# Replacements in an antibody Fv against a DUF6922 domain-containing protein

Target, a DUF6922 domain-containing protein: MNKLSEKQKKYFWDCNFDELNFEDHKKFILIRLLTFADFEGIKFILKNYSAKEVNDYINSKGAMTLTHNNLCFWQKLTKYDELWEK

Starting Fv, with heavy (HC) and light (LC) chains each numbered sequentially: VH: QVQLVQSGAEVKKPGASVKVSCRASGYTFTRYSISWVRQAPGQGLEWMGWINADNLYSDYSQKLQGRVTMTTDTSTNTVYMELRTLQSDDTAVYYCARFPLFGDPNDESSGFDVWGQGTTVTVSS VL: DVVMTQSPLSLPVTLGQPASISCRSSQSLSDYPGNDNLNWFQQGPGQSPRRLIYKGSKRSSGVPDRFSGSGSGTDFTLKISRVEAEDVGVYYCMQHEDLPFTFGGGTKVEIK

Here is the predicted structure of the unmutated complex.
């Protein structure tokens, strides 16, 4: 099942959104949404990714490529278990 | 124009340390991370690690953990790479190269589009 | 670590003839179809590396159109349609899918 909807299309301006599939492109989608960190993107991540998946990324390649504000924001969010879909 | 200008050649004895600088100009320094890549004589390229100029985090290749430190000086748009406890097999040309932070609308910058000129470090007794 | 394997290691070519360099990775470099985290670099004698190709197939600004990149996933090819004297040097592929970033062993292109 493709969890992407038209609400996420704005994050993928440089590729063919209709060819994106959540299960096949999960890492690429995560990287893109972490970067923008707007309300719709945050809700999508909290619903569809685990805190562990996000934490693992932001402490590796994400630390190299995220701004200070984005990194700090996601580091805090991964520590609040109640926000993430169980 | 966008450029990375590195400090000059160094000759060191085993056990010493070296600190190479990489000064950026022509672009917004805090929108990129800087990687260091070295090349031993007649050999290929070896990635050493990175420092993010915005969040100030750094990490290094497992081979070099404990011996290398990367720092920045935002006031001069400069990255420093210090390699400690030098051995003869650390003889190489050391390059800095930039990698854009994500979220830049110019997606063609997939990294290492700009390199420094290289700094030769020779470790001999 | 992702292993990058280039072939050939040495590539003597005649001026004006095509050249082809292969790069293979130990894991997929694809983010999504048409987007691979693979760059090609050229290093002339005594020079810094210069990026030729990014995302597996896109030419960097200022790179002549005789250079082209193709392939996806784990298999990539750099082609020079007609080799010129200035093309001598060592060519490297590099993956930036996972840390640590890793390079192929290099392919030395020279005029025979």
């Amino acid at each position: 099942m493709n969890k992407l909807s038209e609400k996420q299309k704005k994050y993928f301006w440089d590729c063919n959104f209709d060819e994106l599939n959540f299960e096949d492109h999960k890492k690429f989608i995560l990287i893109r949404l972490l970067t923008f960190a707007d309300f719709e993107g945050i809700k999508f991540i909290l619903k569809n990714y685990s805190a562990k998946e996000v934490n693992d990324y932001i402490n590796s390649k994400g630390a190299m490529t995220l701004t200070h504000n984005n990194l700090c924001f996601w580091q805090k969010l991964t520590k609040y278990d109640e926000l993430w879909e169980k | 124009q966008v450029q990375l200008v590195q400090s000059g050649a160094e000759v060191k004895k085993p056990g010493a340390s070296v600190k190479v600088s990489c000064r950026a100009s022509g672009y917004t320094f805090t929108r990129y991370s800087i990687s260091w890549v070295r090349q031993a004589p007649g050999q290929g390229l070896e990635w050493m690690g990175w420092i993010n100029a915005d969040n100030l985090y750094s990490d290094y290749s497992q081979k070099l953990q404990g011996r290398v430190t990367m720092t920045t000086d935002t006031s001069t748009n400069t990255v420093y790479m210090e390699l400690r406890t030098l051995q003869s097999d650390d003889t190489a040309v050391y390059y800095c190269a930039r990698f854009p932070l994500f979220g830049d609308p110019n997606d063609e910058s997939s990294g290492f589009d700009v390199w420094g000129q290289g700094t030769t470090v020779t470790v001999s007794s | 670590d992702v292993v990058m394997t280039q072939s050939p290691l040495s590539l003597p070519v005649t001026l004006g003839q095509p050249a082809s360099i292969s790069c293979r990775s130990s894991q997929s470099l694809s983010d999504y179809p048409g987007n691979d985290n693979l760059n090609w670099f050229q290093q002339g004698p005594g020079q810094s590396p210069r990026r030729l190709i990014y995302k597996g197939s896109k030419r960097s600004s200022g790179v002549p159109d005789r250079f082209s990149g193709s392939g996806s996933g784990t298999d990539f090819t750099l082609k020079i349609s007609r080799v010129e004297a200035e093309d001598v040097g060592v060519y490297y592929c590099m993956q930036h899918e996972d840390l640590p970033f890793t390079f192929g062993g290099g392919t030395k292109v020279e005029i025979k």

All structures and binding effects here were computed and would need confirming by experiment.

## HC S33->W + LC L99->V

In our computational screen, this pair was predicted to weaken binding severely. HC S33 had rested against target M64 and LC L99 against target K61, but the mutant gave no reliable bound structure. Tryptophan may have crowded the space around M64, although the two replacements were not separated. The starting Fv remained the parent.

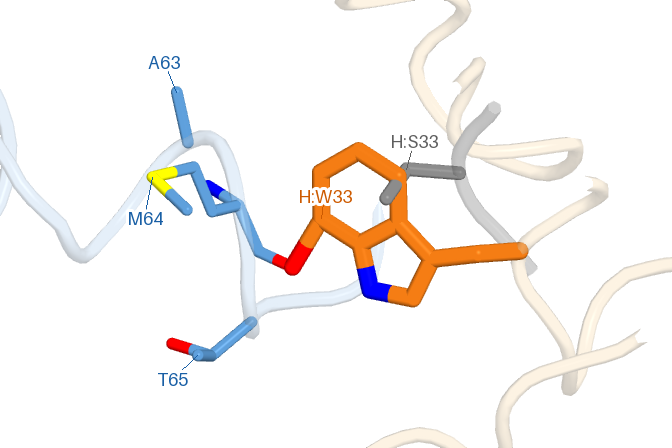
HC S33->W near target A63, M64 and T65, with the old side chain gray, the new one orange and target residues blue. Here and below, any dashes link polar atoms that lie close in one sampled model; the text follows the consensus of the predictions, so the two can differ.

## HC L101->N + LC Y32->I

For this mutant, predicted affinity fell relative to the parent. HC N101 kept leucine's contact with target T65 but lost T67. LC I32 still reached target C15, L20, H25 and F28, though it may have covered them less well than a flat aromatic ring.

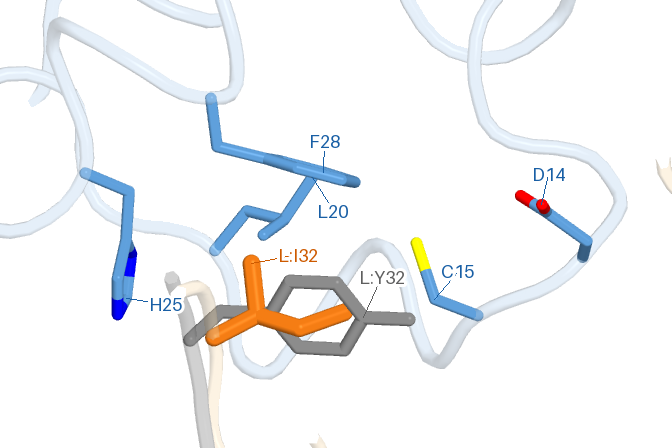
LC Y32->I with target D14, C15, L20, H25 and F28.

## HC N52->D + HC D54->N

Once these replacements were made, the Fv was expected to grip far more loosely than the parent, and could not be placed with confidence. HC N52 had hydrogen-bonded to the backbone of target A63, M64 and L66, and HC D54 to that of H68. Aspartate lacks asparagine's side-chain hydrogen-bond donor, so HC D52 probably suited the backbone carbonyls poorly.

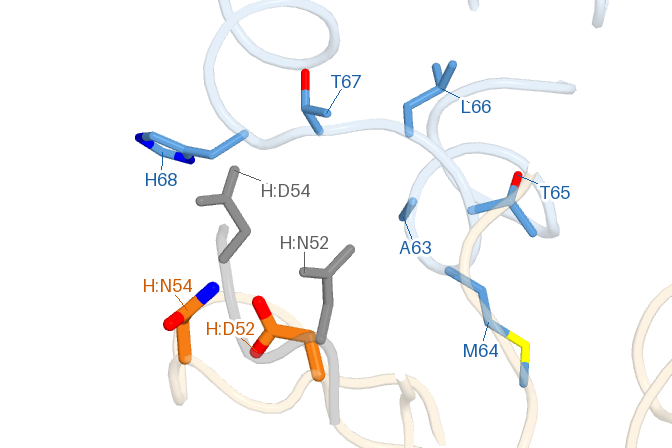
HC N52->D + HC D54->N beside target A63 through H68.

## HC Y57->K

The model indicated improved binding for HC Y57->K, which became the parent. Both side chains lay against target L71, so the contacts did not explain the gain. Lysine's aliphatic stem apparently sufficed in place of the ring.

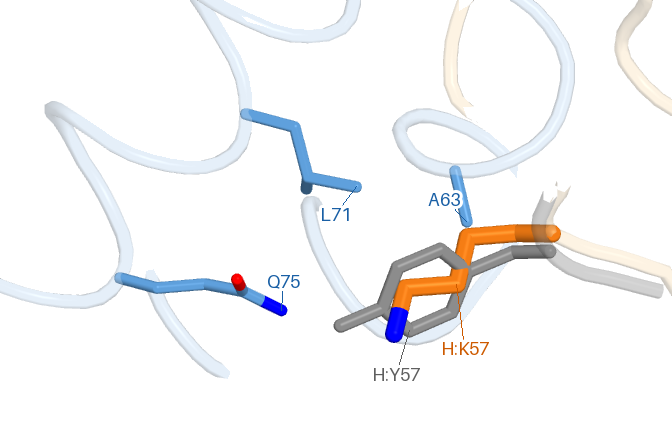
HC Y57->K with target A63, L71 and Q75.

## HC K57->I + LC N37->D

In silico, this pair left affinity about level, and was not kept. HC I57 touched target A63 instead of L71. LC D37 formed a salt bridge with target K61, which the asparagine had only grazed. Either both changes mattered little or their effects cancelled.

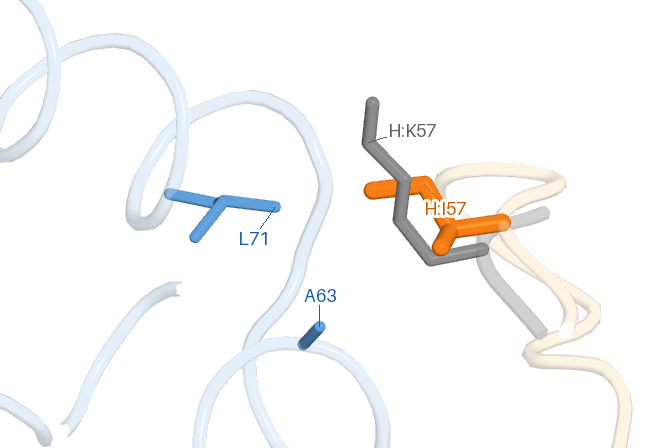
HC K57->I with target A63 and L71.

## HC N52->M + LC L99->D

These replacements were predicted to weaken binding greatly, and no dependable complex emerged. Methionine could not reproduce the hydrogen bonds from HC N52 to the target backbone, a plausible cause. LC D99 offered an opposite charge to target K61, but removed the leucine that had packed against it.

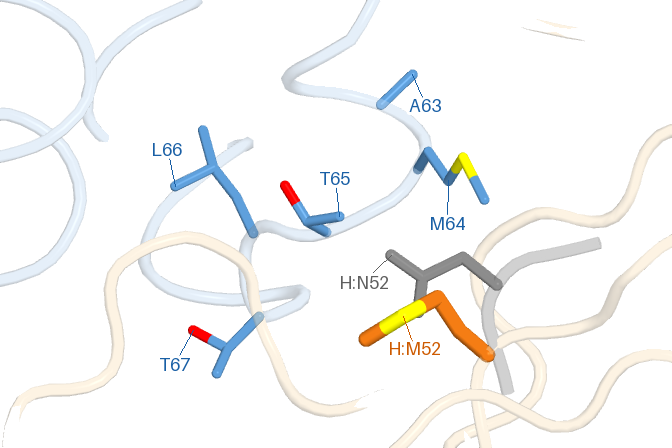
HC N52->M beside target A63 through T67.

## HC D54->T + HC F102->Y

For this mutant, computed affinity fell far below the parent's. HC T54 kept the bond to the target H68 backbone but lost contact with T67. HC Y102 retained phenylalanine's contacts with target I31, T35 and T65. Its added hydroxyl may have fitted poorly, but the contacts did not account for so large a drop.

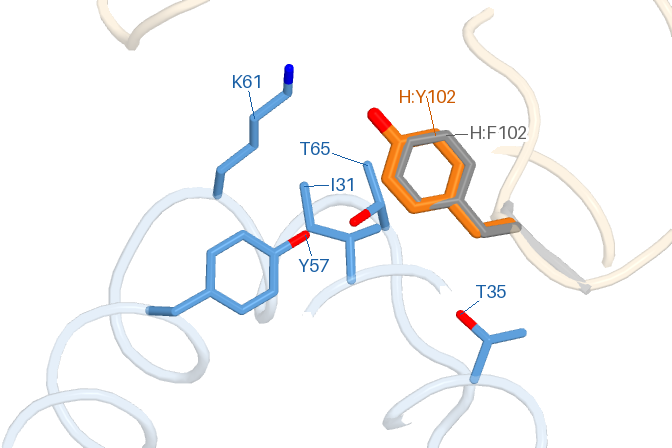
HC F102->Y with target I31, T35, Y57, K61 and T65.

## LC D31->L + LC D98->Q

With these replacements, the Fv was expected to grip more tightly, and it became the parent. LC D31 had touched only target F28, whereas leucine also reached K27 and I31, suggesting that this patch preferred a nonpolar partner. LC Q98 gave up a marginal contact with target K27.

Nearby, LC Y32 gained a hydrogen bond to the target N16 backbone. LC P33 lost its packing against target H25, and LC E97 its backbone bond to target K61.

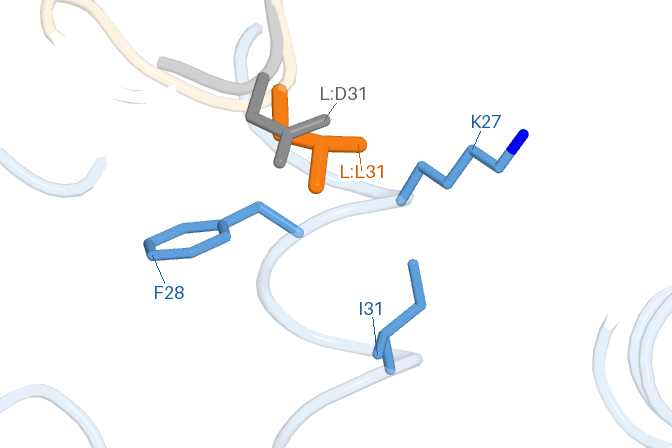
LC D31->L with target K27, F28 and I31.

## HC F102->N + HC E108->D

The model returned improved binding for this pair, and both were carried forward. HC N102 lost the ring's contact with target I31 but kept the backbone bond to T65, touched L66, and added hydrogen bonds to target T35, Y57 and T65. A small amide plausibly suited these hydroxyl-bearing residues.

LC H96 also gained a hydrogen bond to target K61. HC E108 had made no lasting contact, while D108 sat near the like-charged target D14. That made HC N102 the likelier contributor, though it was never tried alone.

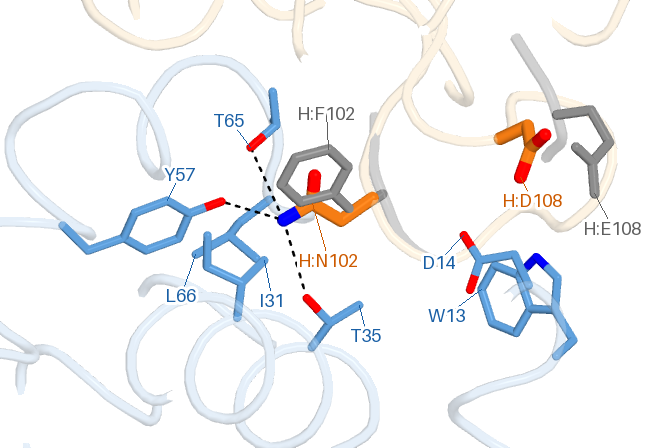
HC F102->N + HC E108->D with target W13, D14, I31, T35, Y57, T65 and L66.

## HC L101->I + LC P33->A

In silico, this pair lowered affinity. HC I101 kept target T65 and T67 and added L66, but neighboring HC N102 lost its bond to target Y57, perhaps because the beta-branched isoleucine shifted the loop. LC A33 lost proline's faint contact with target H25.

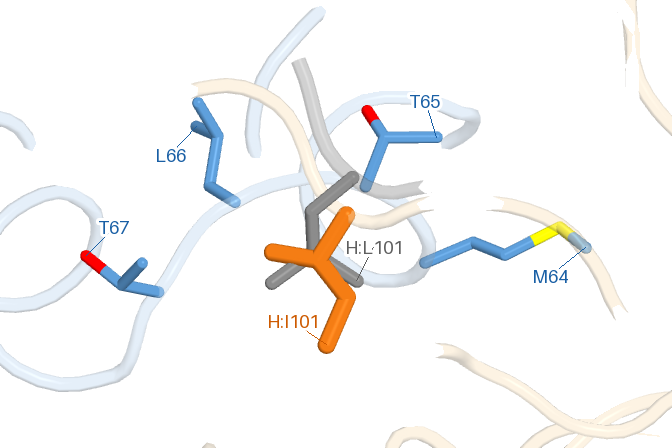
HC L101->I beside target M64 through T67.

## HC N55->P + LC F101->Y

Our screen predicted weaker binding for this mutant. HC P55 still touched target H68 but lost L71 and asparagine's bonds to the A63 and L66 backbone. LC Y101 kept target M64 but lost K61.

HC S33 and HC N52 also lost hydrogen bonds to target M64 and A63, respectively, so proline may have disturbed its surroundings. New contacts from HC D108 to target W13 and LC L31 to target I31 did not make up the difference.

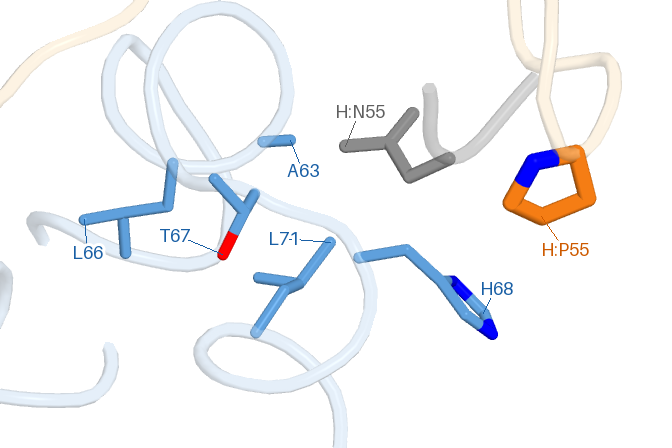
HC N55->P with target A63, L66, T67, H68 and L71.

## LC E97->I

For LC E97->I, predicted affinity stayed about level, and the parent was retained. The salt bridge to target K27 gave way to glancing contacts with K27 and K61. Meanwhile LC L31 picked up target I31, and LC N37 hydrogen-bonded to target K61. The bridge was apparently either worth little or offset by these gains.

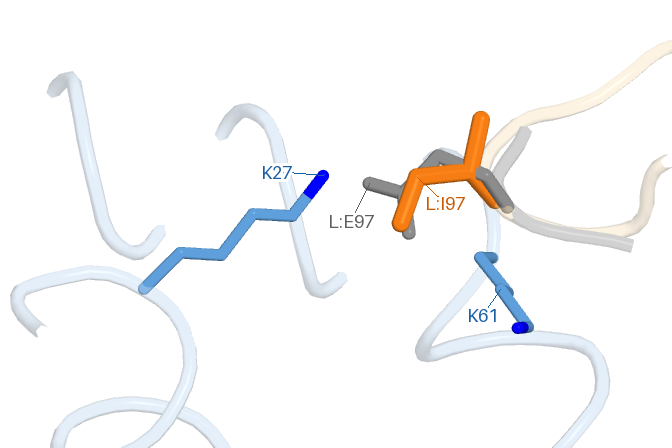
LC E97->I with target K27 and K61.

## HC F99->V + LC Y32->F

Once this pair was introduced, the modelled grip was looser than the parent's. HC F99 had spanned target K61, M64 and T65, but the smaller valine reached only M64. LC F32 kept the ring's packing and added target E19, yet lost the bond to the N16 backbone. Target K61 also lost a hydrogen bond with LC H96 and its contact with LC L99.

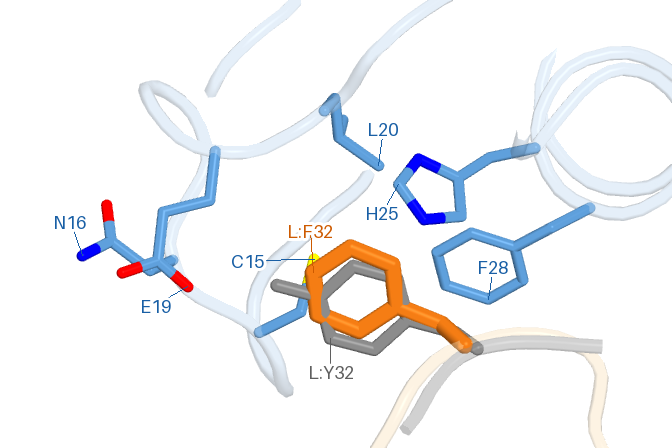
LC Y32->F with target C15, N16, E19, L20, H25 and F28.

## HC N55->L + LC P33->L

The model showed greatly impaired binding for this mutant, with the Fv in a different position. HC L55 lay against target T65 and L66 without asparagine's hydrogen bonds. LC L33 met target K26, K27 and E53, whereas proline had skimmed H25. These contacts probably reflected the repositioning more than a better local fit.

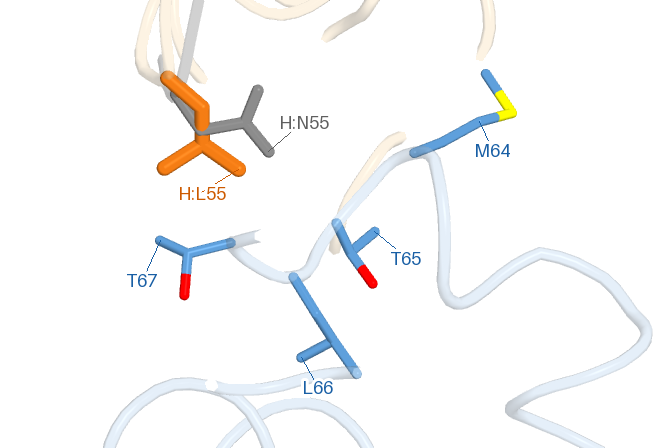
HC N55->L beside target M64 through T67, with the old binder laid onto the new pose.

## HC N55->T + LC L31->Y

In silico, this pair hardly altered affinity, and the parent stayed. HC T55 kept only target H68, while LC Y31 added target I31 to K27 and F28. Contacts lapsed between HC N52 and target M64 (packing), HC K57 and target L71, and LC Y32 and target N16. The hydrogen bonds of HC N55 thus seemed dispensable here, possibly because the larger LC Y31 compensated.

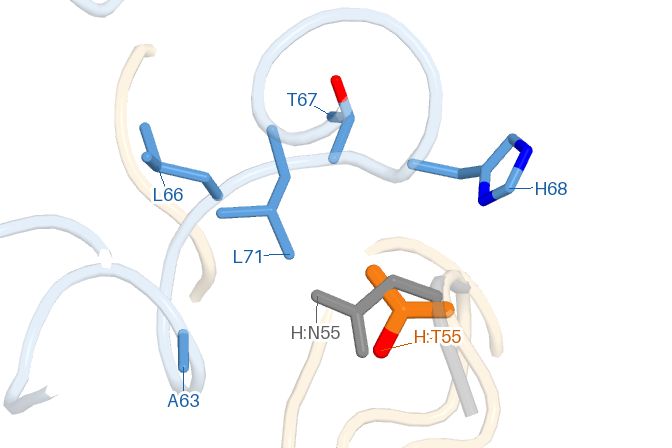
HC N55->T with target A63, L66, T67, H68 and L71.

## HC P105->M + LC F101->Y

This pair was predicted to weaken binding. HC P105 had packed against target W13, which the more flexible methionine only brushed. LC Y101 again kept target M64 and lost K61, and LC H96 lost a hydrogen bond to that lysine. The repeated loss cast suspicion on the tyrosine without isolating it.

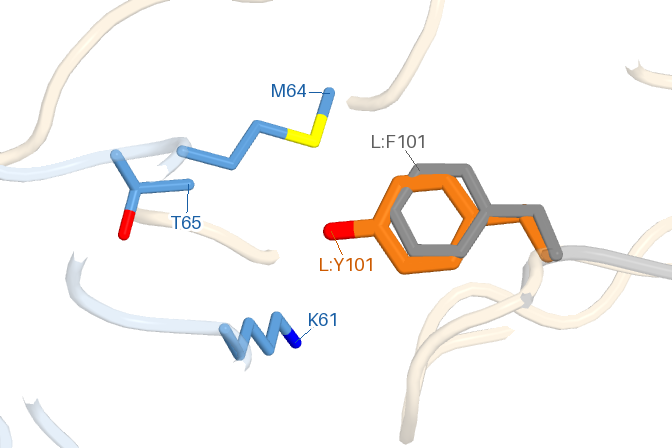
LC F101->Y with target K61, M64 and T65.

## The resulting design

The best design carried HC Y57->K + HC F102->N + HC E108->D + LC D31->L + LC D98->Q. It was predicted to bind far better than the starting Fv, with a confidently modelled interface.

Final sequence: VH: QVQLVQSGAEVKKPGASVKVSCRASGYTFTRYSISWVRQAPGQGLEWMGWINADNLKSDYSQKLQGRVTMTTDTSTNTVYMELRTLQSDDTAVYYCARFPLNGDPNDDSSGFDVWGQGTTVTVSS VL: DVVMTQSPLSLPVTLGQPASISCRSSQSLSLYPGNDNLNWFQQGPGQSPRRLIYKGSKRSSGVPDRFSGSGSGTDFTLKISRVEAEDVGVYYCMQHEQLPFTFGGGTKVEIK

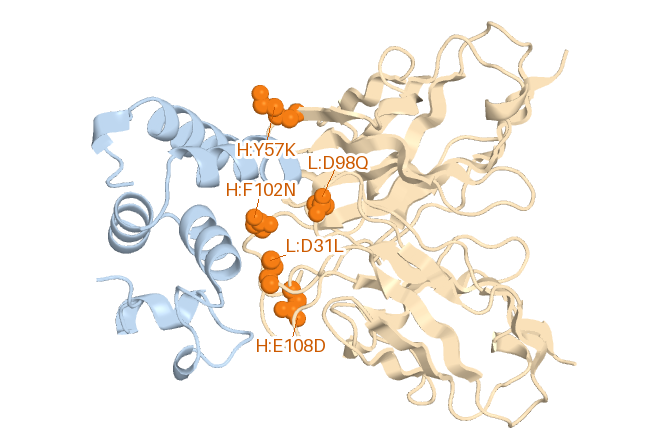
The final complex, with the target pale blue, the binder pale orange and side chains that differ from the start as orange spheres.

## What the predictions favored

The interface centered on target K61 through H68. The predictions favored small polar side chains for hydrogen bonding there: HC S33, N52 and D54 along the target backbone, and HC N102 among target T35, Y57 and T65. Around them, HC W50, F99 and L101 and LC L99 and F101 supplied nonpolar packing. At HC 57, lysine outperformed tyrosine, the only gain traced to a single replacement.

The patch around target F28 favored leucine, or possibly tyrosine, at LC 31, and tyrosine at LC 32 for both packing and hydrogen bonding. Mutants that added a salt bridge to target K61 or removed one to K27 changed little.

The predictions argued against bulk at HC 33, replacing HC N52 or L101, proline or leucine at HC 55, shrinking HC F99, and tyrosine at HC 102 or LC 101. Each of these cautions came from paired replacements, so the blame on any one position remained an inference.